Interviewer: The target is a DUF1748-domain-containing protein from Kickxellaceae, possibly just one domain of it: MALGRLIHIGVDLVLVSTALAGIRQATGLKFRPESLTDSKNIQSYIDSYLAIGEKTVGLATYQMTNNPTYFSRKFY

The starting design is an 87-residue minibinder: HEEEEMEELGEEIAELAREARASDSVEEKRRYMLRILALLYELAARAVRRGPGSERAAELVQEAIKNLLLVPISYPVAALAAEAEEQ

Co-folded model of the target and the binder:
Amino acid sequence: MALGRLIHIGVDLVLVSTALAGIRQATGLKFRPESLTDSKNIQSYIDSYLAIGEKTVGLATYQMTNNPTYFSRKFY
Amino acid sequence: HEEEEMEELGEEIAELAREARASDSVEEKRRYMLRILALLYELAARAVRRGPGSERAAELVQEAIKNLLLVPISYPVAALAAEAEEQ
């Protein structure tokens, strides 16, 4: 009966991970998990979590590239 | 100047993160997290405008991300514990 709450929490977590990937891509600043914890197991979980965001951005970028009607490339 | 405004954003994020961790409500933690995320994007945008040469801007963004992550890391454990106890 708590499935709806877990889905909302999961969506929020994915959104945060995706936002952090966007910040890493925009700034070039990769978060260093060792600043949160000394535990290498927890660092690995943080890296896996952040990888979700990187994959999400990659998938979104792929989908956007396939939709040039709505998205265009910006050159600096 | 602009770095002082970025310092203030970083401090605001840190304060919100402490409040979020202290909250007993998953819904309140979620609202804090989203508010922190909005401020983090503002901080990151300012860091981008300053360019890659500002080490202080990079430090502020890194510190803000750390504070943000302290909130959602606590969410799954608290939510799972509450769910298990309700069965």
């Amino acid at each position: 009966m708590a499935l709806g709450r877990l889905i909302h929490i999961g969506v929020d977590l994915v959104l945060v991970s995706t936002a952090l990937a966007g910040i890493r891509q925009a700034t070039g600043l990769k978060f260093r998990p060792e600043s949160l914890t000394d535990s290498k197991n927890i660092q690995s979980y943080i890296d896996s979590y952040l990888a979700i965001g990187e994959k999400t951005v990659g998938l979104a970028t792929y989908q956007m590239t396939n939709n040039p009607t709505y998205f265009s490339r910006k050159f600096y | 100047h602009e770095e002082e405004e970025m310092e203030e954003l970083g401090e605001e994020i840190a304060e919100l993160a402490r409040e979020a961790r202290a909250s007993d409500s998953v819904e309140e933690k979620r609202r804090y997290m989203l508010r922190i995320l909005a401020l983090l994007y503002e901080l990151a945008a300012r860091a981008v405008r300053r360019g890659p040469g500002s080490e202080r801007a990079a430090e502020l963004v890194q510190e803000a991300i750390k504070n943000l992550l302290l909130v959602p890391i606590s969410y799954p454990v608290a939510a799972l514990a509450a769910e298990a106890e309700e069965q």

Where do they meet?

Designer: Binder helices 2 and 3 lie against a largely helical, nonpolar stretch of the target, including V16, L20, I23, L36 and the loop residues L29 and F31. Binder R30 and E83 form salt bridges with target D12 and R5. All structures and binding effects here are computed and may be mistaken.

Interviewer: With that design as the current lead, would A79Y be a gain or a loss?

Designer: Neither, by prediction, so the lead stays. Unlike alanine, the helix 3 tyrosine rests against target R5, L6 and I9. Binder V26 loses target I9 and binder L69 loses target Y49, perhaps cancelling the benefit.

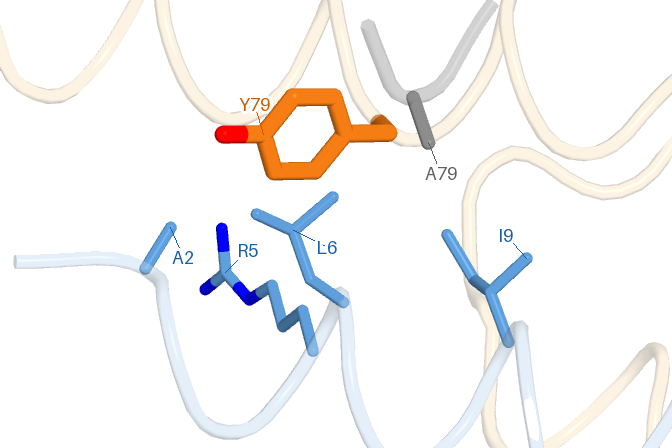
A79Y near target R5, L6 and I9, with the old side chain gray, the new one orange and target residues blue. In every panel, a dashed line is a polar contact in that particular model; a bond that most other predictions lack is treated as absent in the text.

Interviewer: Imagine a mutant differing only by L37H. How does its affinity compare?

Designer: It is predicted to be lower. This helix 2 leucine only grazes target A19, and histidine leaves no reliable pose. A polar ring may suit these nonpolar surroundings poorly.

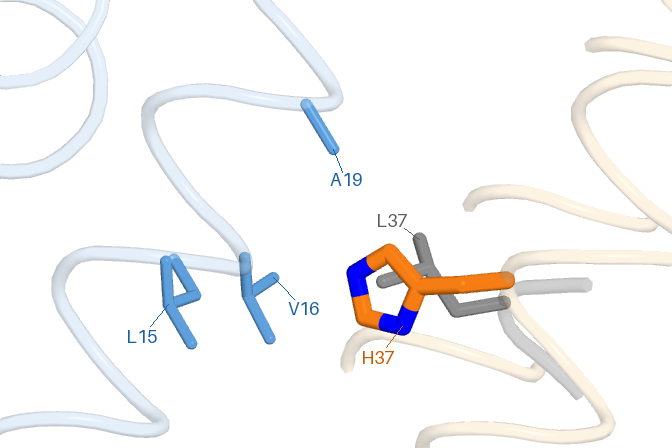
L37H with target L15, V16 and A19.

Interviewer: Does the K66R, L69H, E83R mutant outperform the current lead?

Designer: No, it underperforms in the prediction, with its placement uncertain. Originally, K66 and L69 both cover target F31 and L36, and E83 pairs with target R5. Added polarity or charge repulsion could hurt, but the edits can't be separated.

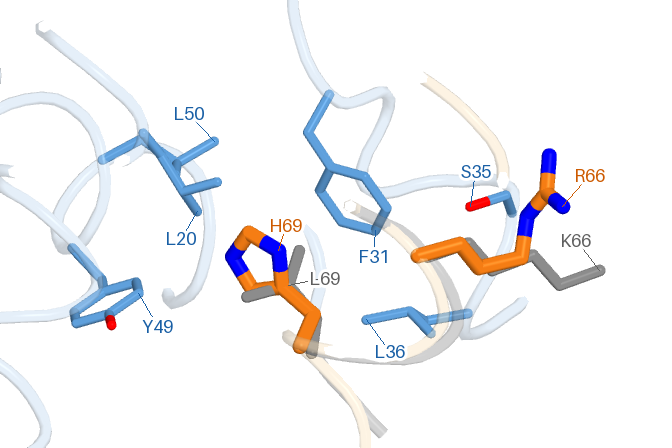
L69H and K66R with target L20, F31, L36 and Y49.

Interviewer: What is the net effect of L68E?

Designer: A predicted loss. Leucine on helix 3 sits against target V16, whereas the mutant finds no convincing pose. Burying a charge there is probably costly.

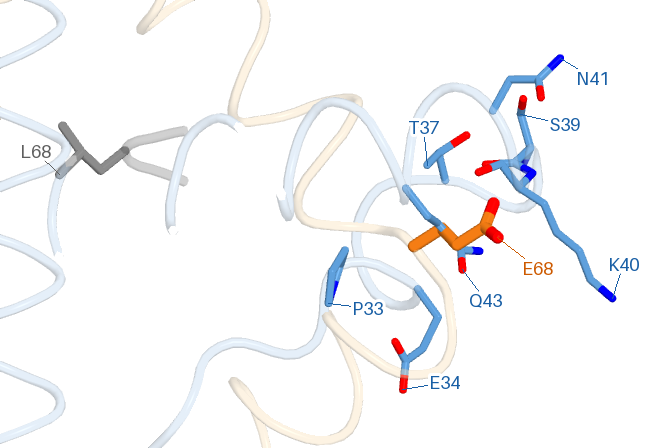
L68E laid onto the earlier design's pose, with target P33, E34, T37 and K40.

Interviewer: Does E83I cost us anything?

Designer: Predicted binding holds, and the lead stays. Isoleucine gives up the salt bridge to target R5 and finds no lasting contact, suggesting that the bridge contributes little.

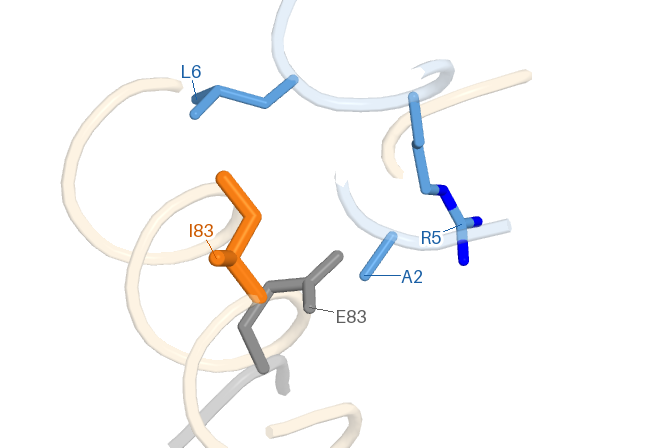
E83I with target A2, R5 and L6.

Interviewer: Would I65K be a gain or a loss?

Designer: A computed loss. Isoleucine on helix 3 nestles against target L20 and F31, and lysine leaves the pose unresolved. Those greasy neighbours presumably can't compensate its charge.

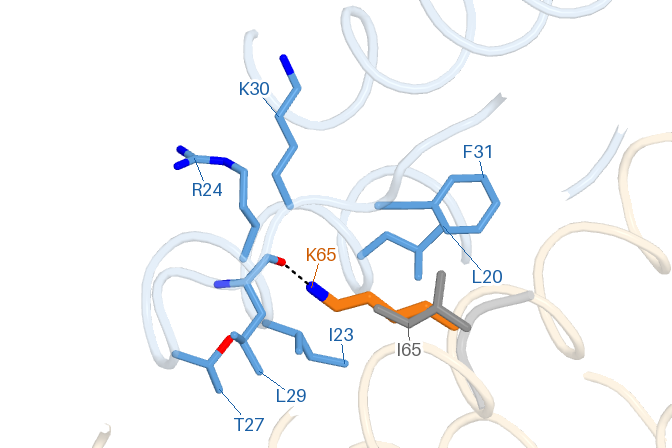
I65K with target L20, I23, L29 and F31.

Interviewer: Suppose the only edit is L69R. How does affinity compare?

Designer: Lower, as modelled, with no dependable pose. Leucine spans target L20, F31, L36 and Y49, a hydrophobic cluster that probably disfavors a long, charged side chain.

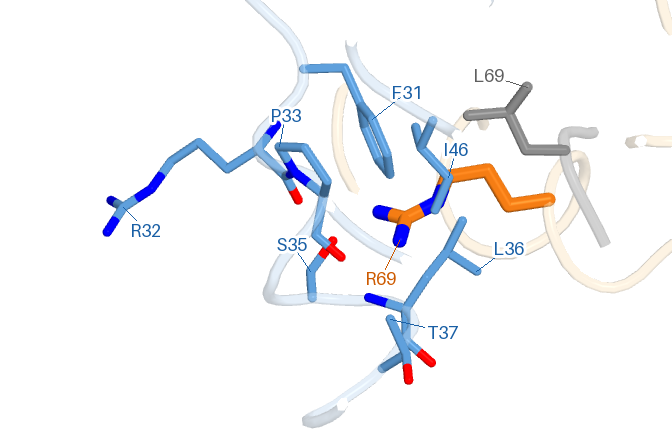
L69R laid onto the earlier design's pose, with target F31, R32 and L36.

Interviewer: Does R46K beat the current lead?

Designer: No, it is predicted to be on par and isn't kept. Neither side chain at this helix 2 position engages the target steadily. Binder L69 slips off target Y49 without evident cost.

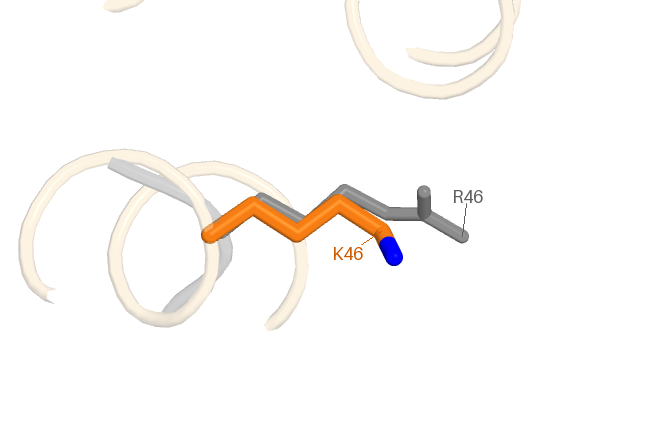
R46K, with no target residue close enough to be drawn.

Interviewer: What is the net effect of I65M?

Designer: A predicted gain, making this the current lead. Methionine keeps target L20 and F31 and also reaches I23 and L29, so its flexible, nonpolar chain seems to fill the space better. Binder L37 and P72 pick up target L15 and V16 respectively, while binder V26 and L69 release target I9 and L20.

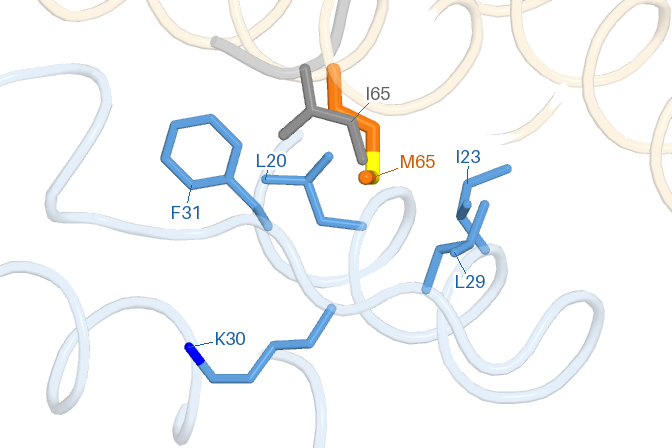
I65M with target L20, I23, L29 and F31.

Interviewer: Does P76V cost any binding?

Designer: No, modelled binding holds, and the lead is unchanged. Valine on helix 3 meets target L13, which proline doesn't steadily reach. But binder P72 loses L13 amid other shifts, so this may merely redistribute the packing.

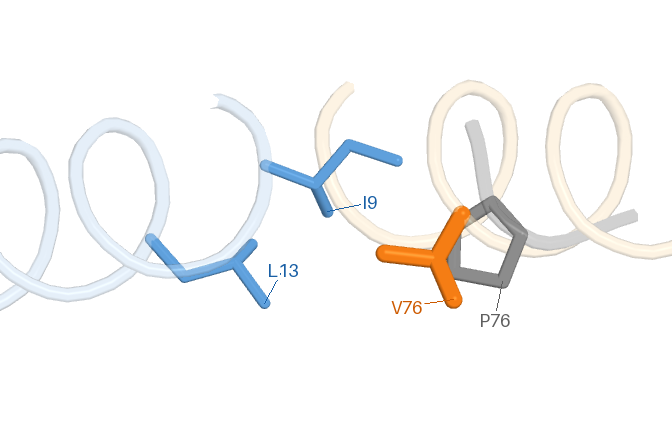
P76V with target I9 and L13.

Interviewer: Would R30Y, L37F and L40F together be a gain or a loss?

Designer: A large predicted loss, with no trustworthy pose. In the lead, R30 pairs with target D12 and hydrogen-bonds to the backbone of target H8, while L37 and L40 touch target L15 and I23. Losing the charge or crowding helix 2 with rings could each be responsible.

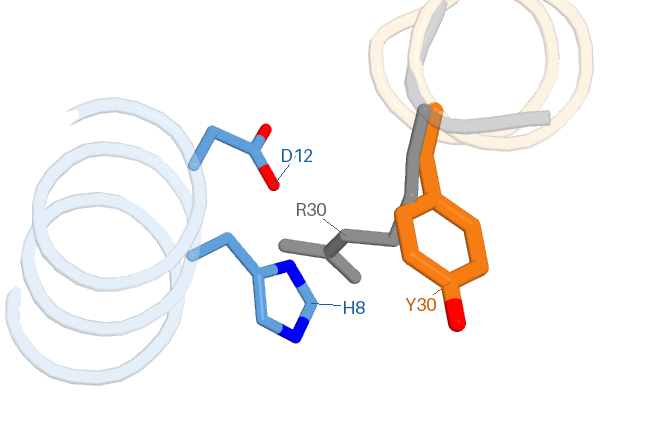
R30Y laid onto the earlier design's pose, with target H8 and D12.

Interviewer: Picture the lead with R30K, L40R and V61L. How does affinity compare?

Designer: Far lower in the prediction, and the pose is unclear. Lysine keeps the charge facing target D12, but L40R puts a charge where leucine meets target I23, and V61L adds bulk by target L29. I suspect L40R, though it isn't isolated.

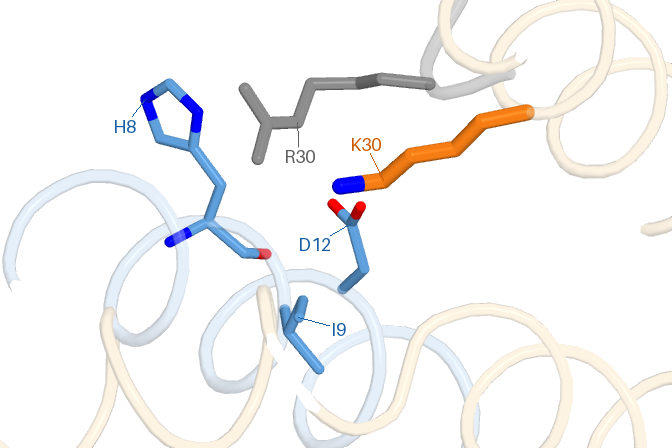
R30K laid onto the earlier design's pose, with target H8, I9 and D12.

Interviewer: Does the M33V, M65I, L69F mutant outperform the lead?

Designer: No, it is computed to fall far short and lacks a settled pose. It shortens M33, which lies on target D12 and V16, undoes the favorable M65, and enlarges L69 beside target F31, L36 and Y49. All remain nonpolar, so shape probably matters too.

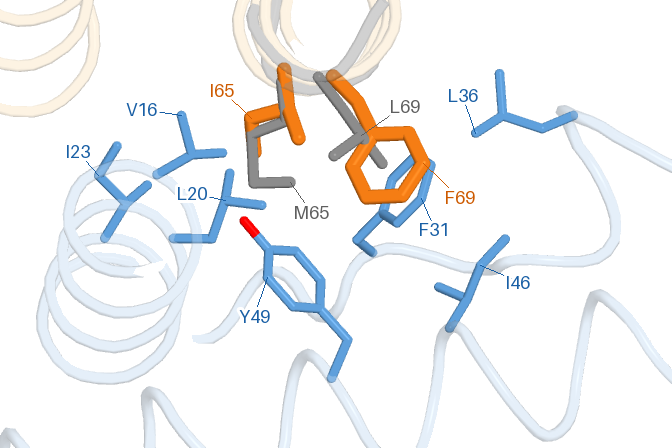
L69F and M65I with target L20, F31, L36 and Y49.

Interviewer: What is the net effect of V48A, M65I and A79V?

Designer: A predicted loss, with uncertain placement. In the lead, V48 touches target T27 and A79 just brushes target R5. Giving up methionine's reach at 65 plausibly contributes, but the other edits may too.

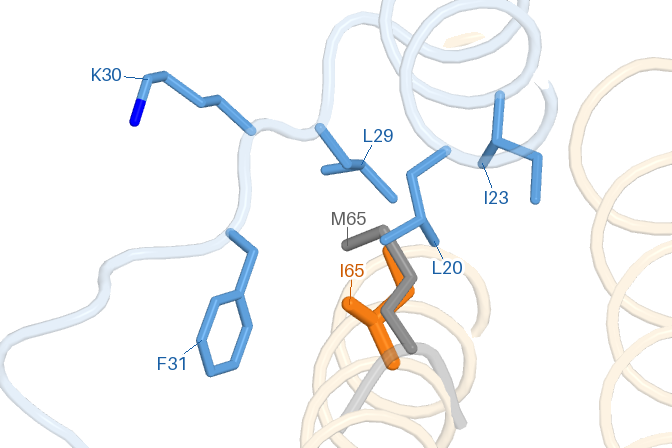
M65I with target L20, I23, L29 and F31.

Interviewer: Do Y41L, P76V and E83F cost us anything?

Designer: No, predicted binding improves, and this becomes the current lead. L41 keeps target I23 but drops tyrosine's packing and backbone hydrogen bond at target A19, which binder L37 now covers. V76 meets target L13, and F83 meets target L6 where glutamate hardly reached R5. Binder M65 and L69 lose target I23 and L36. P76V alone looks neutral, so the other edits or the combination probably matter.

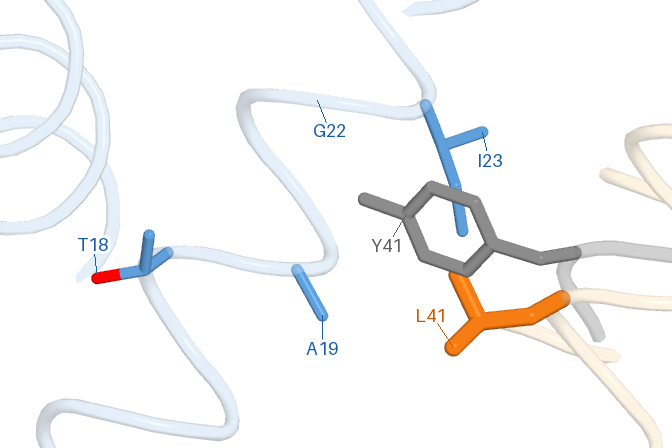
Y41L with target A19, G22 and I23.

Interviewer: Would V76A be a gain or a loss?

Designer: Neither, by prediction, so valine stays. Alanine only skims target L13, suggesting that valine's fuller contact adds little.

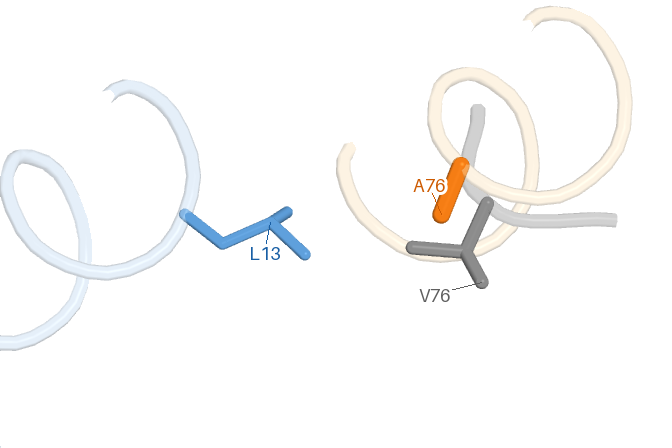
V76A with target L13.

Interviewer: Imagine M65A, L70I and F83E together. How does affinity compare?

Designer: Lower, as computed. A65 scarcely reaches target L20 and F31 and loses L29, while I70 retains target L36. E83 trades target L6 for packing and a backbone hydrogen bond at target M1. A gap at 65 is a likely cause, though not an isolated one.

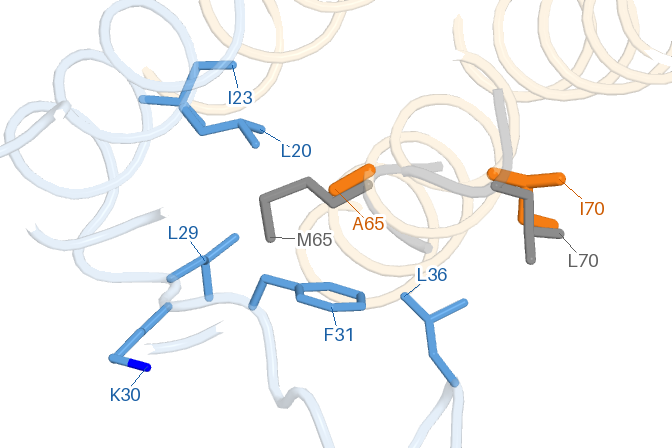
M65A and L70I with target L20, L29, F31 and L36.

Interviewer: Does L40V outperform the current lead?

Designer: No, the prediction is level, so leucine stays. Valine has only a glancing contact with target I23, which binder L41 and A44 may cover well enough.

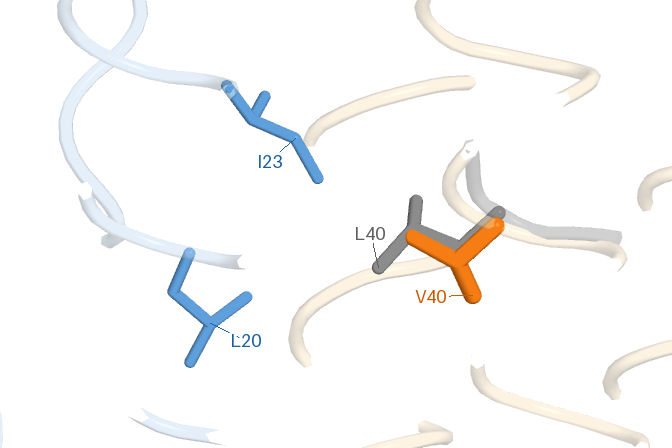
L40V with target L20 and I23.

Interviewer: What is the net effect of P72V?

Designer: A large predicted gain, and the mutant takes the lead. Proline only brushes target L13 and V16, whereas valine sits against V16. Binder L37 loses target V16 and binder M65 loses target L29, so contacts alone hardly explain the size. Restoring the backbone hydrogen-bond donor that proline lacks may also steady helix 3.

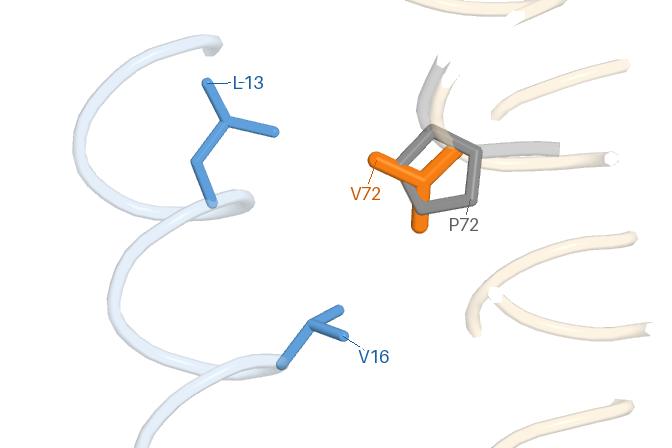
P72V with target L13 and V16.

Interviewer: Which design is best overall?

Designer: That one, carrying Y41L, I65M, P72V, P76V and E83F. It is predicted to bind far better than the start, with a confidently modelled interface: HEEEEMEELGEEIAELAREARASDSVEEKRRYMLRILALLLELAARAVRRGPGSERAAELVQEAMKNLLLVVISYVVAALAAFAEEQ

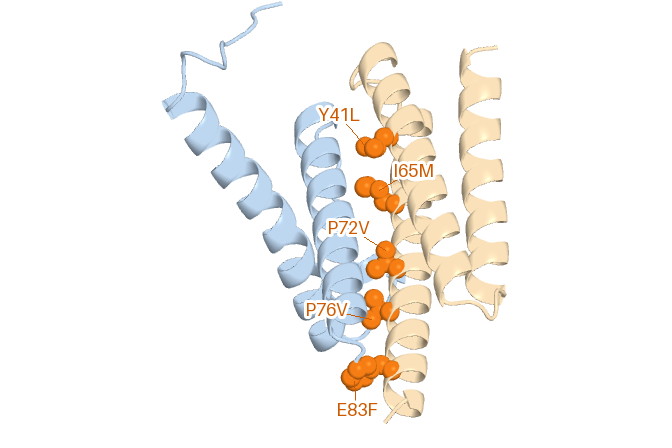
The final complex, with the target pale blue, the binder pale orange and side chains that differ from the start as orange spheres.

Interviewer: So what does this target want from a binder?

Designer: The predictions favor well-fitted nonpolar side chains: methionine at binder 65 against target L20 and F31, leucine at 69 against those residues plus L36 and Y49, and leucine at 68 and valine at 72 against target V16. On helix 2, they favor leucine over histidine at 37, beside target L15 and A19, and accept leucine or valine at 40.

Binder R30 pairs with target D12 in both the starting and final designs, though its worth is never tested alone. L41 and F83 are favored only as part of a combination. Positions 46, 76 and 79 tolerate the single edits tried, and the salt bridge from 83 looks dispensable. The predictions argue against charge at 65, 68 or 69, proline at 72 and, less certainly, a tiny side chain at 65 or a cluster of new aromatic rings on helix 2.